Changing a minibinder against a DUF559 domain-containing protein

The target is a DUF559 domain-containing protein from Bacteroidota, or possibly one domain of it.

Target sequence: MRRKIIPYNSYLKKYAKKLRKTMTFSEVRLWNELKNGQMMGYDFDRQRMIGKYIVDFYCKDLKLALEVDGITHLEEQVAVRDSIRQKELESTGVSFLRFDALLIINKVELPLREIEEWIQLFEQKNGVGEFVKRKRLALEKRRLGKG

Starting minibinder, 72 residues: ARRLLERRYRELRGRLRDPEDRREPDFARRTILRAIDDLDDEDDFTDEDVESNFTEFMAYLRILQEERRRRQ

Folding the sequences together gives this model.
């Protein structure tokens, strides 16, 4: 044994799990459409820690956070704290899109269109990375091939 | 988490009298399993996640059933 490293990965993983919140059905439904780069080739992390806060979904390349406002009032009683949190994160350059859980459950295509439109405006101003272009092309070929 | 998910949604399904109503928990179960199947670490979706998921789904189902009753 040449190297004895304290397993910082397991320590950090346990700590991160303590900080993350649980996923609701609406969040699972949205995640199914974001995972694997499905949103225009962009990678979204679920329950990402940014500073001292956790956001429902986050794309680093876009600095875009997505938040789902749940039916069960998971965050409604803390609207003031949510406003403070959002303003702090926005001051670091993070953009936010927020959606009602019922909208996601009933008509997920509408939130997805809004996200796509936001990304299109972002790309008009900032361009498209080569990795994202390749991922998007691969996704397009897969959809056409499945028919 | 898969075992708790299966039990929760099976029990819900069994309490629904109308076969058409049973499509909702079947859809929910499939939706959640699709998400779990793509996770690298199954510990990333825990029993607490299943409970949170089920709680919101129950709230949604109540809203849907109230709408259907009003249309009758």
């Amino acid at each position: 044994m040449r190297r004895k490293i304290i397993p910082y990965n397991s320590y950090l993983k346990k700590y991160a799990k303590k900080l993350r919140k649980t996923m609701t059905f609406s969040e699972v439904r949205l995640w199914n459409e974001l995972k694997n780069g499905q949103m225009m080739g962009y990678d979204f992390d679920r329950q990402r820690m940014i500073g001292k806060y956790i956001v429902d979904f986050y794309c680093k390349d876009l600095k875009l956070a997505l938040e789902v406002d749940g039916i069960t009032h998971l965050e409604e009683q803390v609207a003031v704290r949510d406003s403070i949190r959002q303003k702090e994160l926005e001051s670091t350059g993070v953009s936010f899109l927020r959606f009602d859980a019922l909208l996601i459950i009933n008509k997920v295509e509408l939130p997805l269109r809004e996200i796509e439109e936001w990304i299109q405006l972002f790309e008009q101003k900032n361009g498209v990375g080569e990795f994202v272009k390749r991922k998007r092309l691969a996704l397009e070929k897969r959809r056409l091939g499945k028919g | 988490a898969r075992r708790l998910l299966e039990r929760r949604y099976r029990e819900l399904r069994g309490r629904l009298r109308d076969p058409e109503d049973r499509r909702e928990p079947d859809f929910a179960r499939r939706t959640i399993l699709r998400a779990i199947d793509d996770l690298d670490d199954e510990d990333d979706f825990t029993d607490e996640d299943v409970e949170s998921n089920f709680t919101e789904f129950m709230a949604y189902l109540r809203i849907l059933q109230e709408e259907r009753r009003r249309r009758q």

All structures and effects described here come from computer predictions, not measurements.

The binder meets the target with its second and third helices and the loop between them. Binder residues F27, A28, T31, I32, N53 and F57 surround the target's F25. Helix 2 runs past target R29, N32 and K35, the acidic loop faces target K17 and R20, and helix 3 stretches from target T22 to L102, I105 and N106. Each mutant is made from, and compared with, the best design so far, called the reference.

1. F57E puts an acid in place of a helix 3 ring that rests against the target's F25. The change is predicted to be severely damaging. No reliable placement of the binder emerges, probably because a charge is costly in the nonpolar cluster around F25.

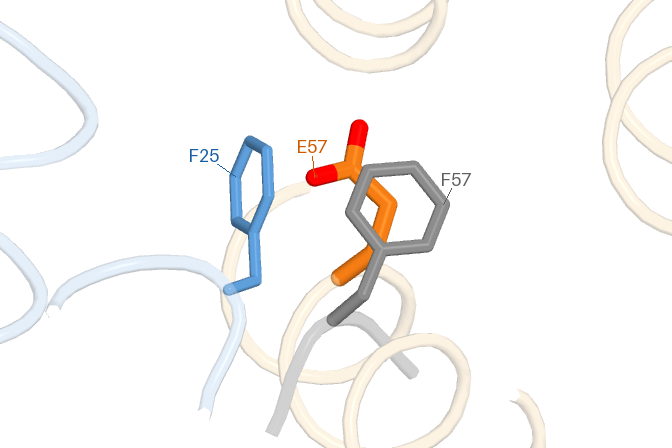
F57E beside target F25, with the old side chain in gray, the new one in orange and target residues in blue. In every panel, a dashed line is a polar contact in that particular model; the discussion ignores those that don't recur across predictions.

2. A28D, A35L and D44Y come together. A28 touches target F25, while the backbones of A35 and D44 hydrogen-bond to target N32 and R20, respectively. The modelled interaction gets far weaker, and the binder's position becomes uncertain. A charge beside F25 could be responsible, but the effects cannot be separated.

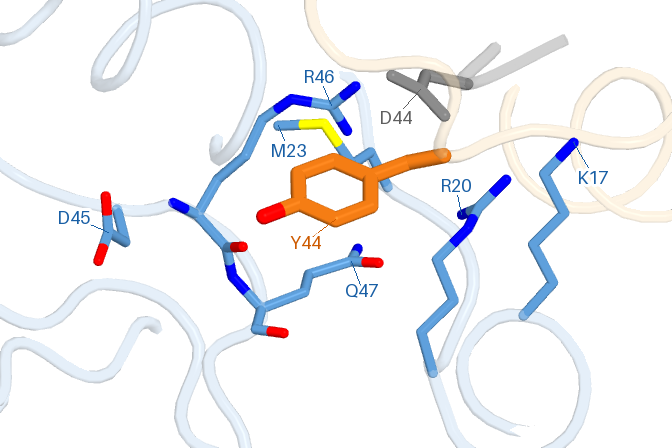
D44Y laid onto the reference pose, near target K17, R20 and R46.

3. E56D shortens a side chain that hydrogen-bonds to target T24 and S26 and to the backbone of F25 and S26, while touching I71. This is expected to reduce affinity sharply. There is no dependable bound arrangement; with the charge unchanged, the likely problem is reach.

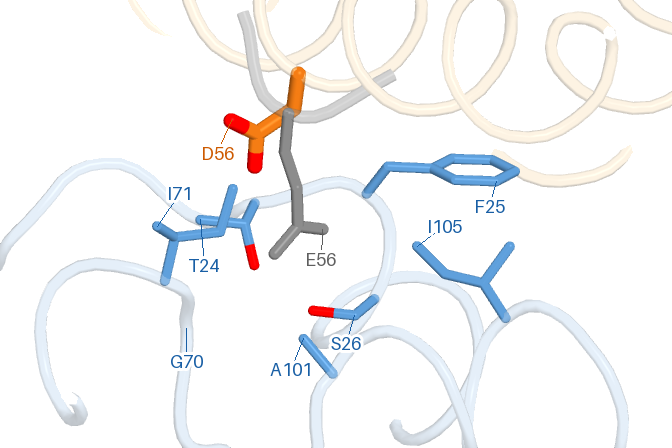
E56D with target T24, F25, S26 and I71.

4. A35S, L39D and D44E alter the two residues whose backbones bond to target N32 and R20, plus a loop leucine that grazes target R46. Together they are predicted to impair binding greatly. The complex is too uncertain for its contacts to reveal a cause.

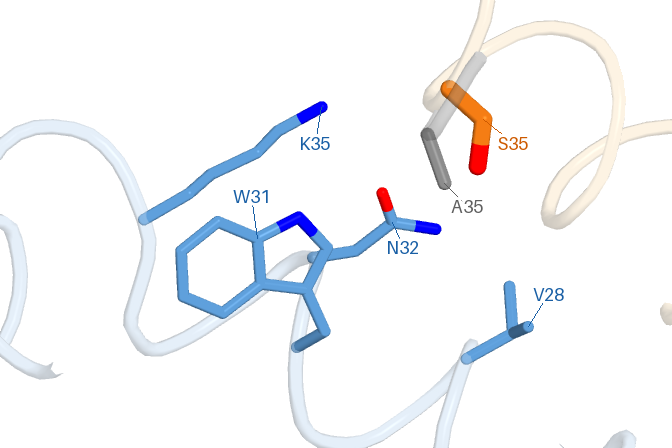
A35S overlaid on the reference pose, near target V28, W31 and N32.

5. F45H swaps the loop phenylalanine lying against target V28 for a smaller, more polar ring. Predicted binding falls steeply, leaving no well-defined complex. Valine offers no side-chain hydrogen bonds, so histidine probably gives up hydrophobic contact for little in return.

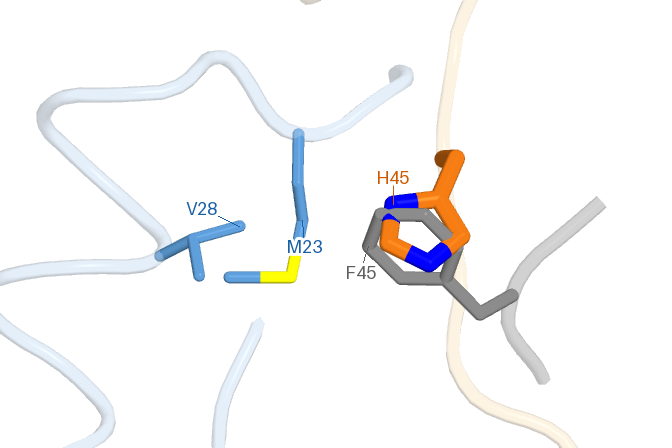
F45H on the reference pose, beside target M23 and V28.

6. E56R reverses the charge of the glutamate bonded to target T24, F25 and S26. The modelled interaction becomes much weaker, with no trustworthy docking. Backbone NH groups at the start of a helix, as here on the target, favor a hydrogen-bond acceptor, so a long donor like arginine is presumably a poor match.

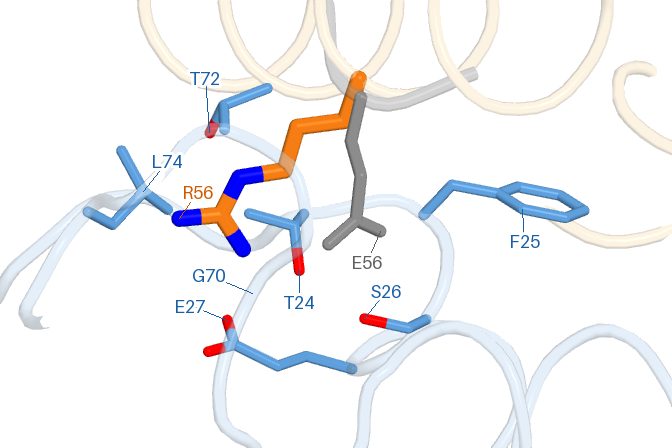
E56R laid onto the reference pose, near target T24, F25, S26 and E27.

7. F27E replaces a helix 2 ring that contacts target F25 and R29. It is predicted to be tolerated, with no clear gain, and the reference keeps F27. The glutamate forms a salt bridge with R29, which may offset the lost packing. Elsewhere, the binder gains contact with target V28 and A101 but loses it with I71.

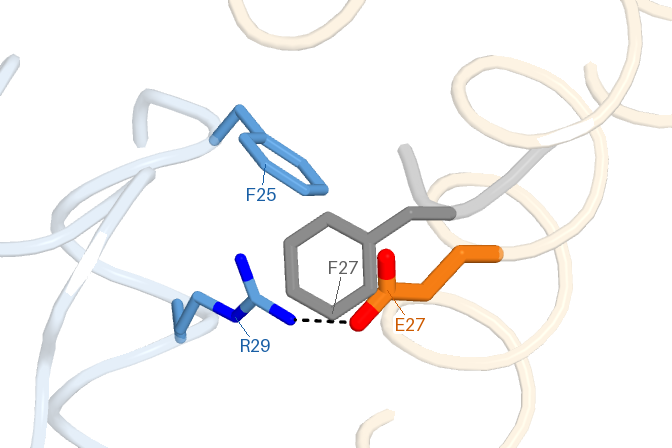
F27E with target F25 and R29.

8. E56I puts a branched hydrocarbon where glutamate bonds to target T24, F25 and S26. A large loss of affinity is expected. The binder cannot be placed with confidence, plausibly because isoleucine's side chain can make none of those hydrogen bonds.

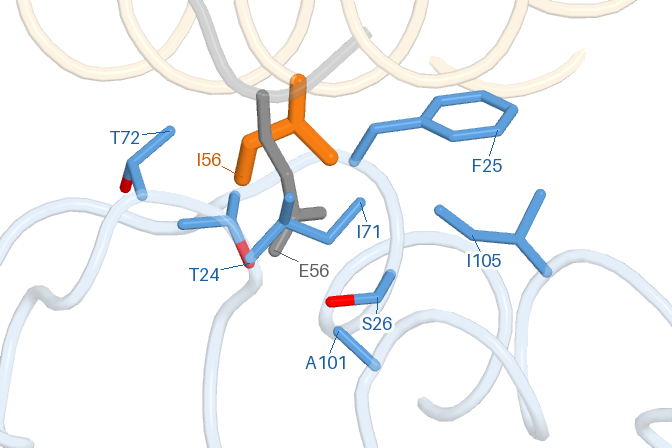
E56I overlaid on the reference pose, near target T24, S26 and I71.

9. P25V changes a proline in the binder's helix 2 that has no consistent contact with the target. The modelled interaction gets stronger, and this mutant becomes the reference. Valine makes no lasting contact either, though binder E56 gains a hydrogen bond to the backbone of target I71. The contacts explain little; removing proline may steady the helix.

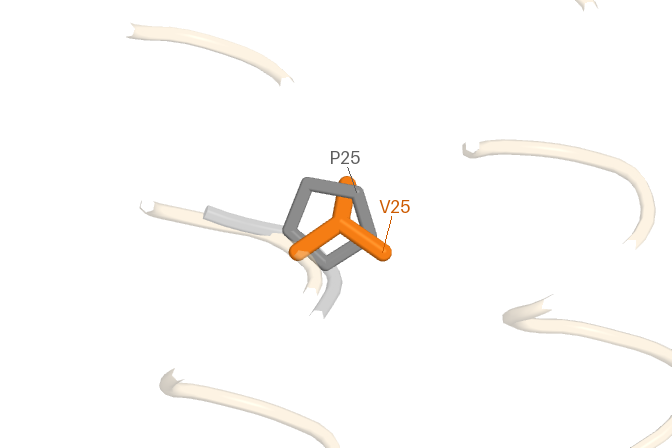
P25V, with no target residue close enough to draw.

10. D44N neutralizes a loop aspartate that, in the new reference, forms salt bridges with target K17 and R46 and bonds through its backbone to R20. The change is predicted to impair binding. Asparagine only brushes R20 and R46, suggesting that negative charge helps hold the loop against this basic patch.

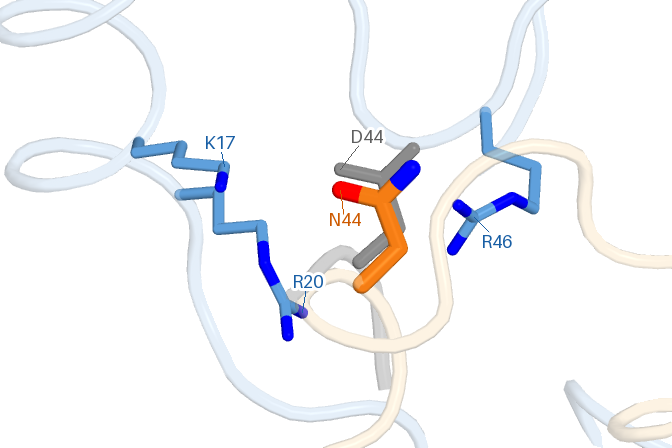
D44N with target K17, R20 and R46.

11. E56Q neutralizes the glutamate that hydrogen-bonds to target T24, F25, S26 and now I71. It is expected to enhance affinity and is carried forward. Glutamine keeps all but the I71 bond, and binder S52 and N53 gain bonds to the backbone of target M23, although N53 lets go of T24. Given the aspartate, arginine and isoleucine results, this site seems to need an acceptor at the proper length, with charge dispensable.

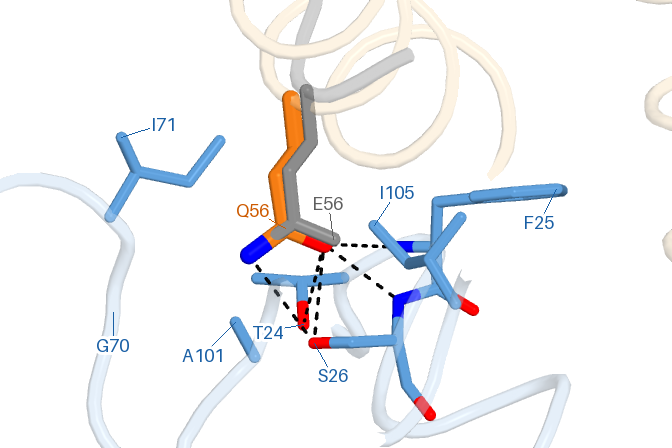
E56Q with target T24, F25, S26 and I71.

12. L39A, F45W and D49Q are combined. L39 skims target W31 and R46, F45 meets target V28, and D49 pairs with target R20 while contacting T22 and M23. The set is predicted to be highly damaging, and no clear binding mode remains. Crowding by tryptophan or the lost salt bridge could contribute.

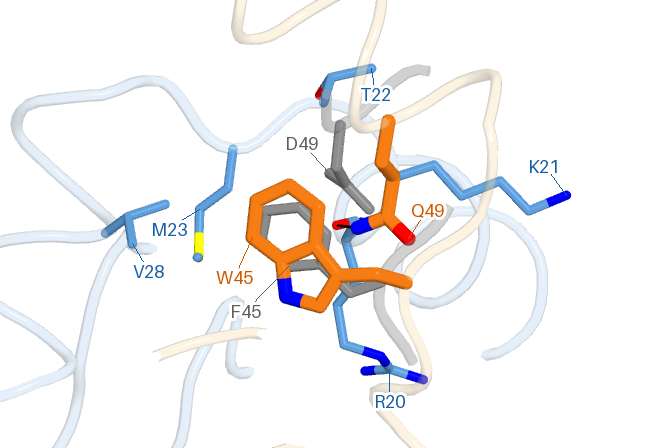
D49Q and F45W with target R20, T22, M23 and V28.

13. F27W, T31V and A35F all fall in helix 2. F27 and T31 touch target F25 and R29, and the backbones of T31 and A35 bond to target N32. The mutant is predicted to improve binding and becomes the reference. Those contacts persist, W27 also reaches target I105, and F35 settles against target M23, V28, W31 and R46. Burying more nonpolar surface probably helps, though no single change can take the credit.

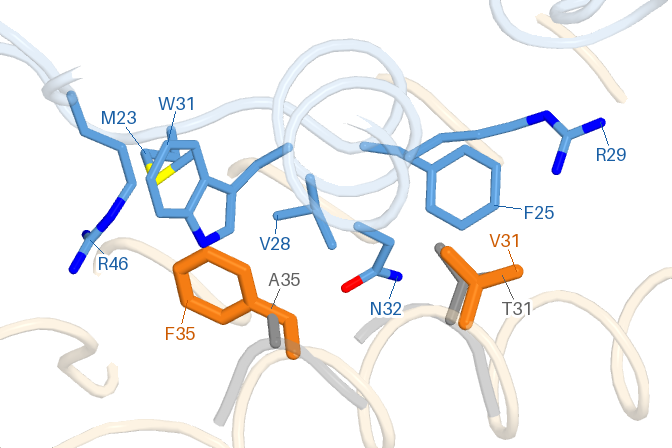
A35F and T31V with target M23, F25, V28, R29, W31 and R46.

14. D43I, N53S and A59G are made together. D43 touches target K17, N53 contacts target F25 and bonds to the M23 backbone, and A59 has no regular partner. The modelled interaction weakens drastically, leaving the docking unresolved. Serine may be too short to stand in for N53, but the other changes could matter as much.

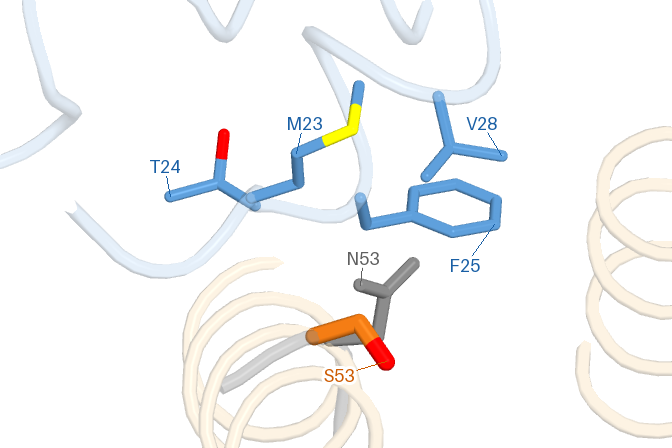
N53S on the reference pose, near target M23, T24 and F25.

15. F57L exchanges the ring beside target F25 for a smaller hydrophobic side chain. Predicted binding is about the same, and F57 stays. Leucine makes no steady contact with the target, which suggests that F57E suffered more from adding a charge than from losing the ring.

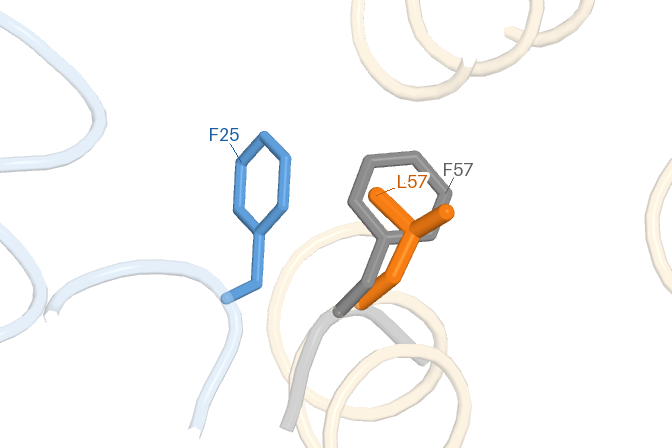
F57L beside target F25.

16. F35N, D43W and Y60V affect separate patches. F35 lies against target M23, V28, W31 and R46, D43 touches target K17, and Y60 meets target I105 and hydrogen-bonds to N106. The combination is expected to reduce affinity greatly. It yields no credible complex, perhaps because aromatic contacts disappear from both helices at once.

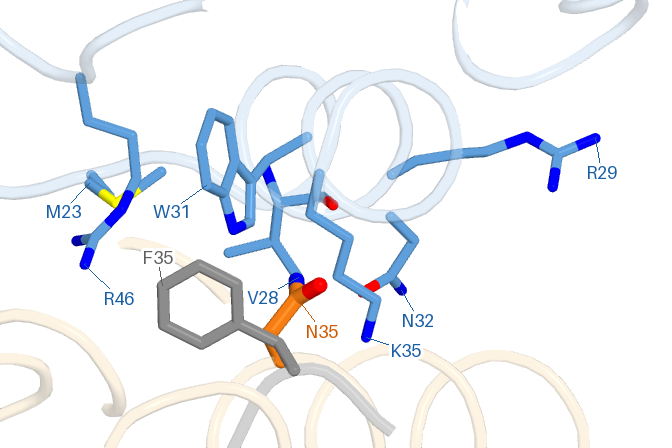
F35N laid onto the reference pose, among target M23, V28, W31 and R46.

17. R34T, D41E and D44P replace charged residues. R34 bonds to target N32 and pairs with E33, D41 pairs with target K13 and K17, and D44 with target K17 and R46. The modelled interaction gets weaker. T34 still touches N32, but E41 and P44 lose their hold on the target. The missing salt bridges are a likely cause, despite a new one between binder D43 and target R46.

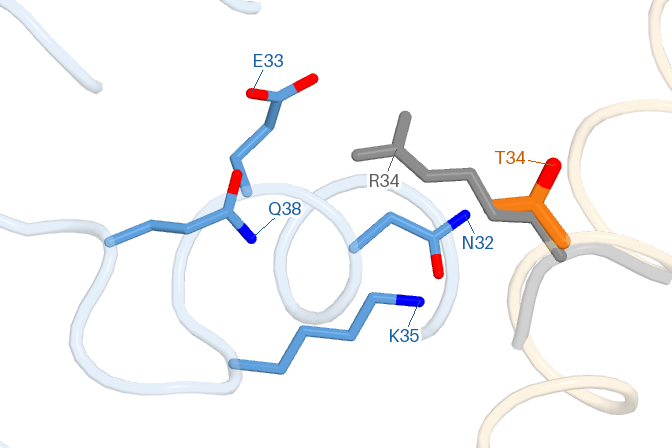
R34T with target N32, E33, K35 and Q38.

18. V31L enlarges a residue that touches target F25 and R29 and bonds through its backbone to N32. The change is predicted to be damaging. Leucine adds contact with target V28 but loses the N32 bond, and binder R34 parts from target N32 and E33. The extra bulk may nudge this stretch of helix away.

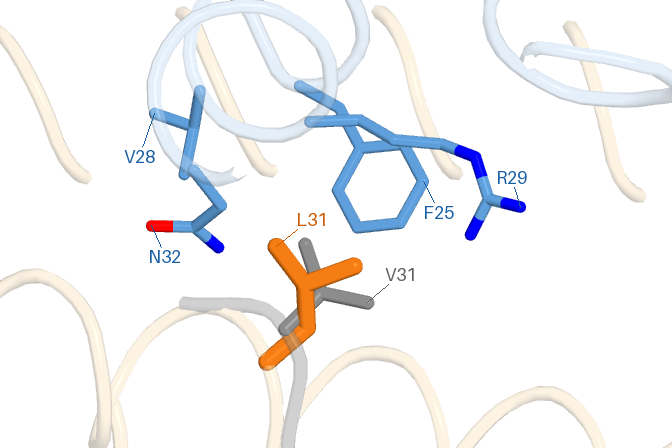
V31L with target F25, V28, R29 and N32.

19. D38H, L39F and Y60Q change an aspartate paired with target K35, a leucine at the edge of target R46, and the tyrosine against target I105 and N106. They are predicted to impair binding severely, and the binder's placement is unreliable. Both mutants that replace Y60 fare badly, hinting that it matters, but neither isolates it.

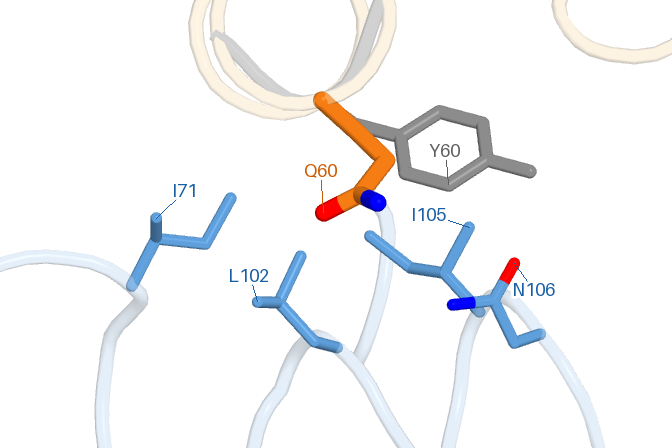
Y60Q overlaid on the reference pose, near target L102, I105 and N106.

The best design is mutant 13, which carries P25V, F27W, T31V, A35F and E56Q. Its modelled interaction is far stronger than that of the starting design, and its interface is predicted with confidence.

Final sequence: ARRLLERRYRELRGRLRDPEDRREVDWARRVILRFIDDLDDEDDFTDEDVESNFTQFMAYLRILQEERRRRQ

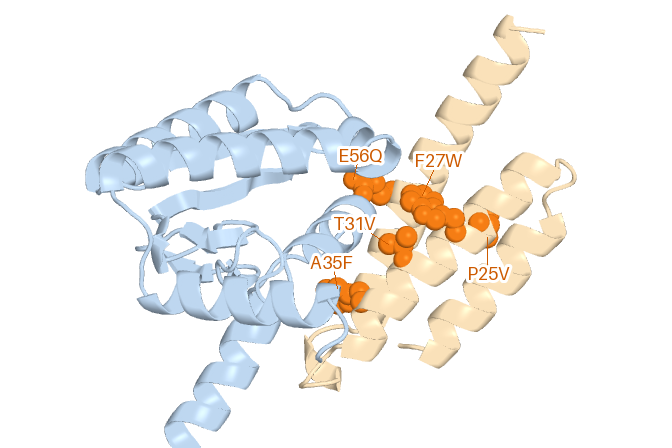
The final complex, with the target in pale blue, the binder in pale orange and side chains that differ from the start as orange spheres.

For this target, the predictions favor a hydrophobic center with closely fitted polar contacts around it. Binder W27, V31 and F35 work well as a set over the target surface around F25, V28 and W31, and phenylalanine at binder position 45 does far better than histidine. Position 56 needs the reach and hydrogen-bond acceptor of glutamate or, better, glutamine to meet target T24, F25 and S26. Aspartate at 44 suits target K17 and R46, and valine is preferred to proline at binder position 25. Keeping binder R34, D38, D41, D49, N53 and Y60 looks prudent, though that evidence comes only from combined changes.

The predictions leave some freedom at binder position 27, which accepts glutamate, and at 57, which accepts leucine. They argue against an acid at 57, leucine's extra bulk at 31, loss of the charge at 44, and a shortened, nonpolar or positively charged side chain at 56.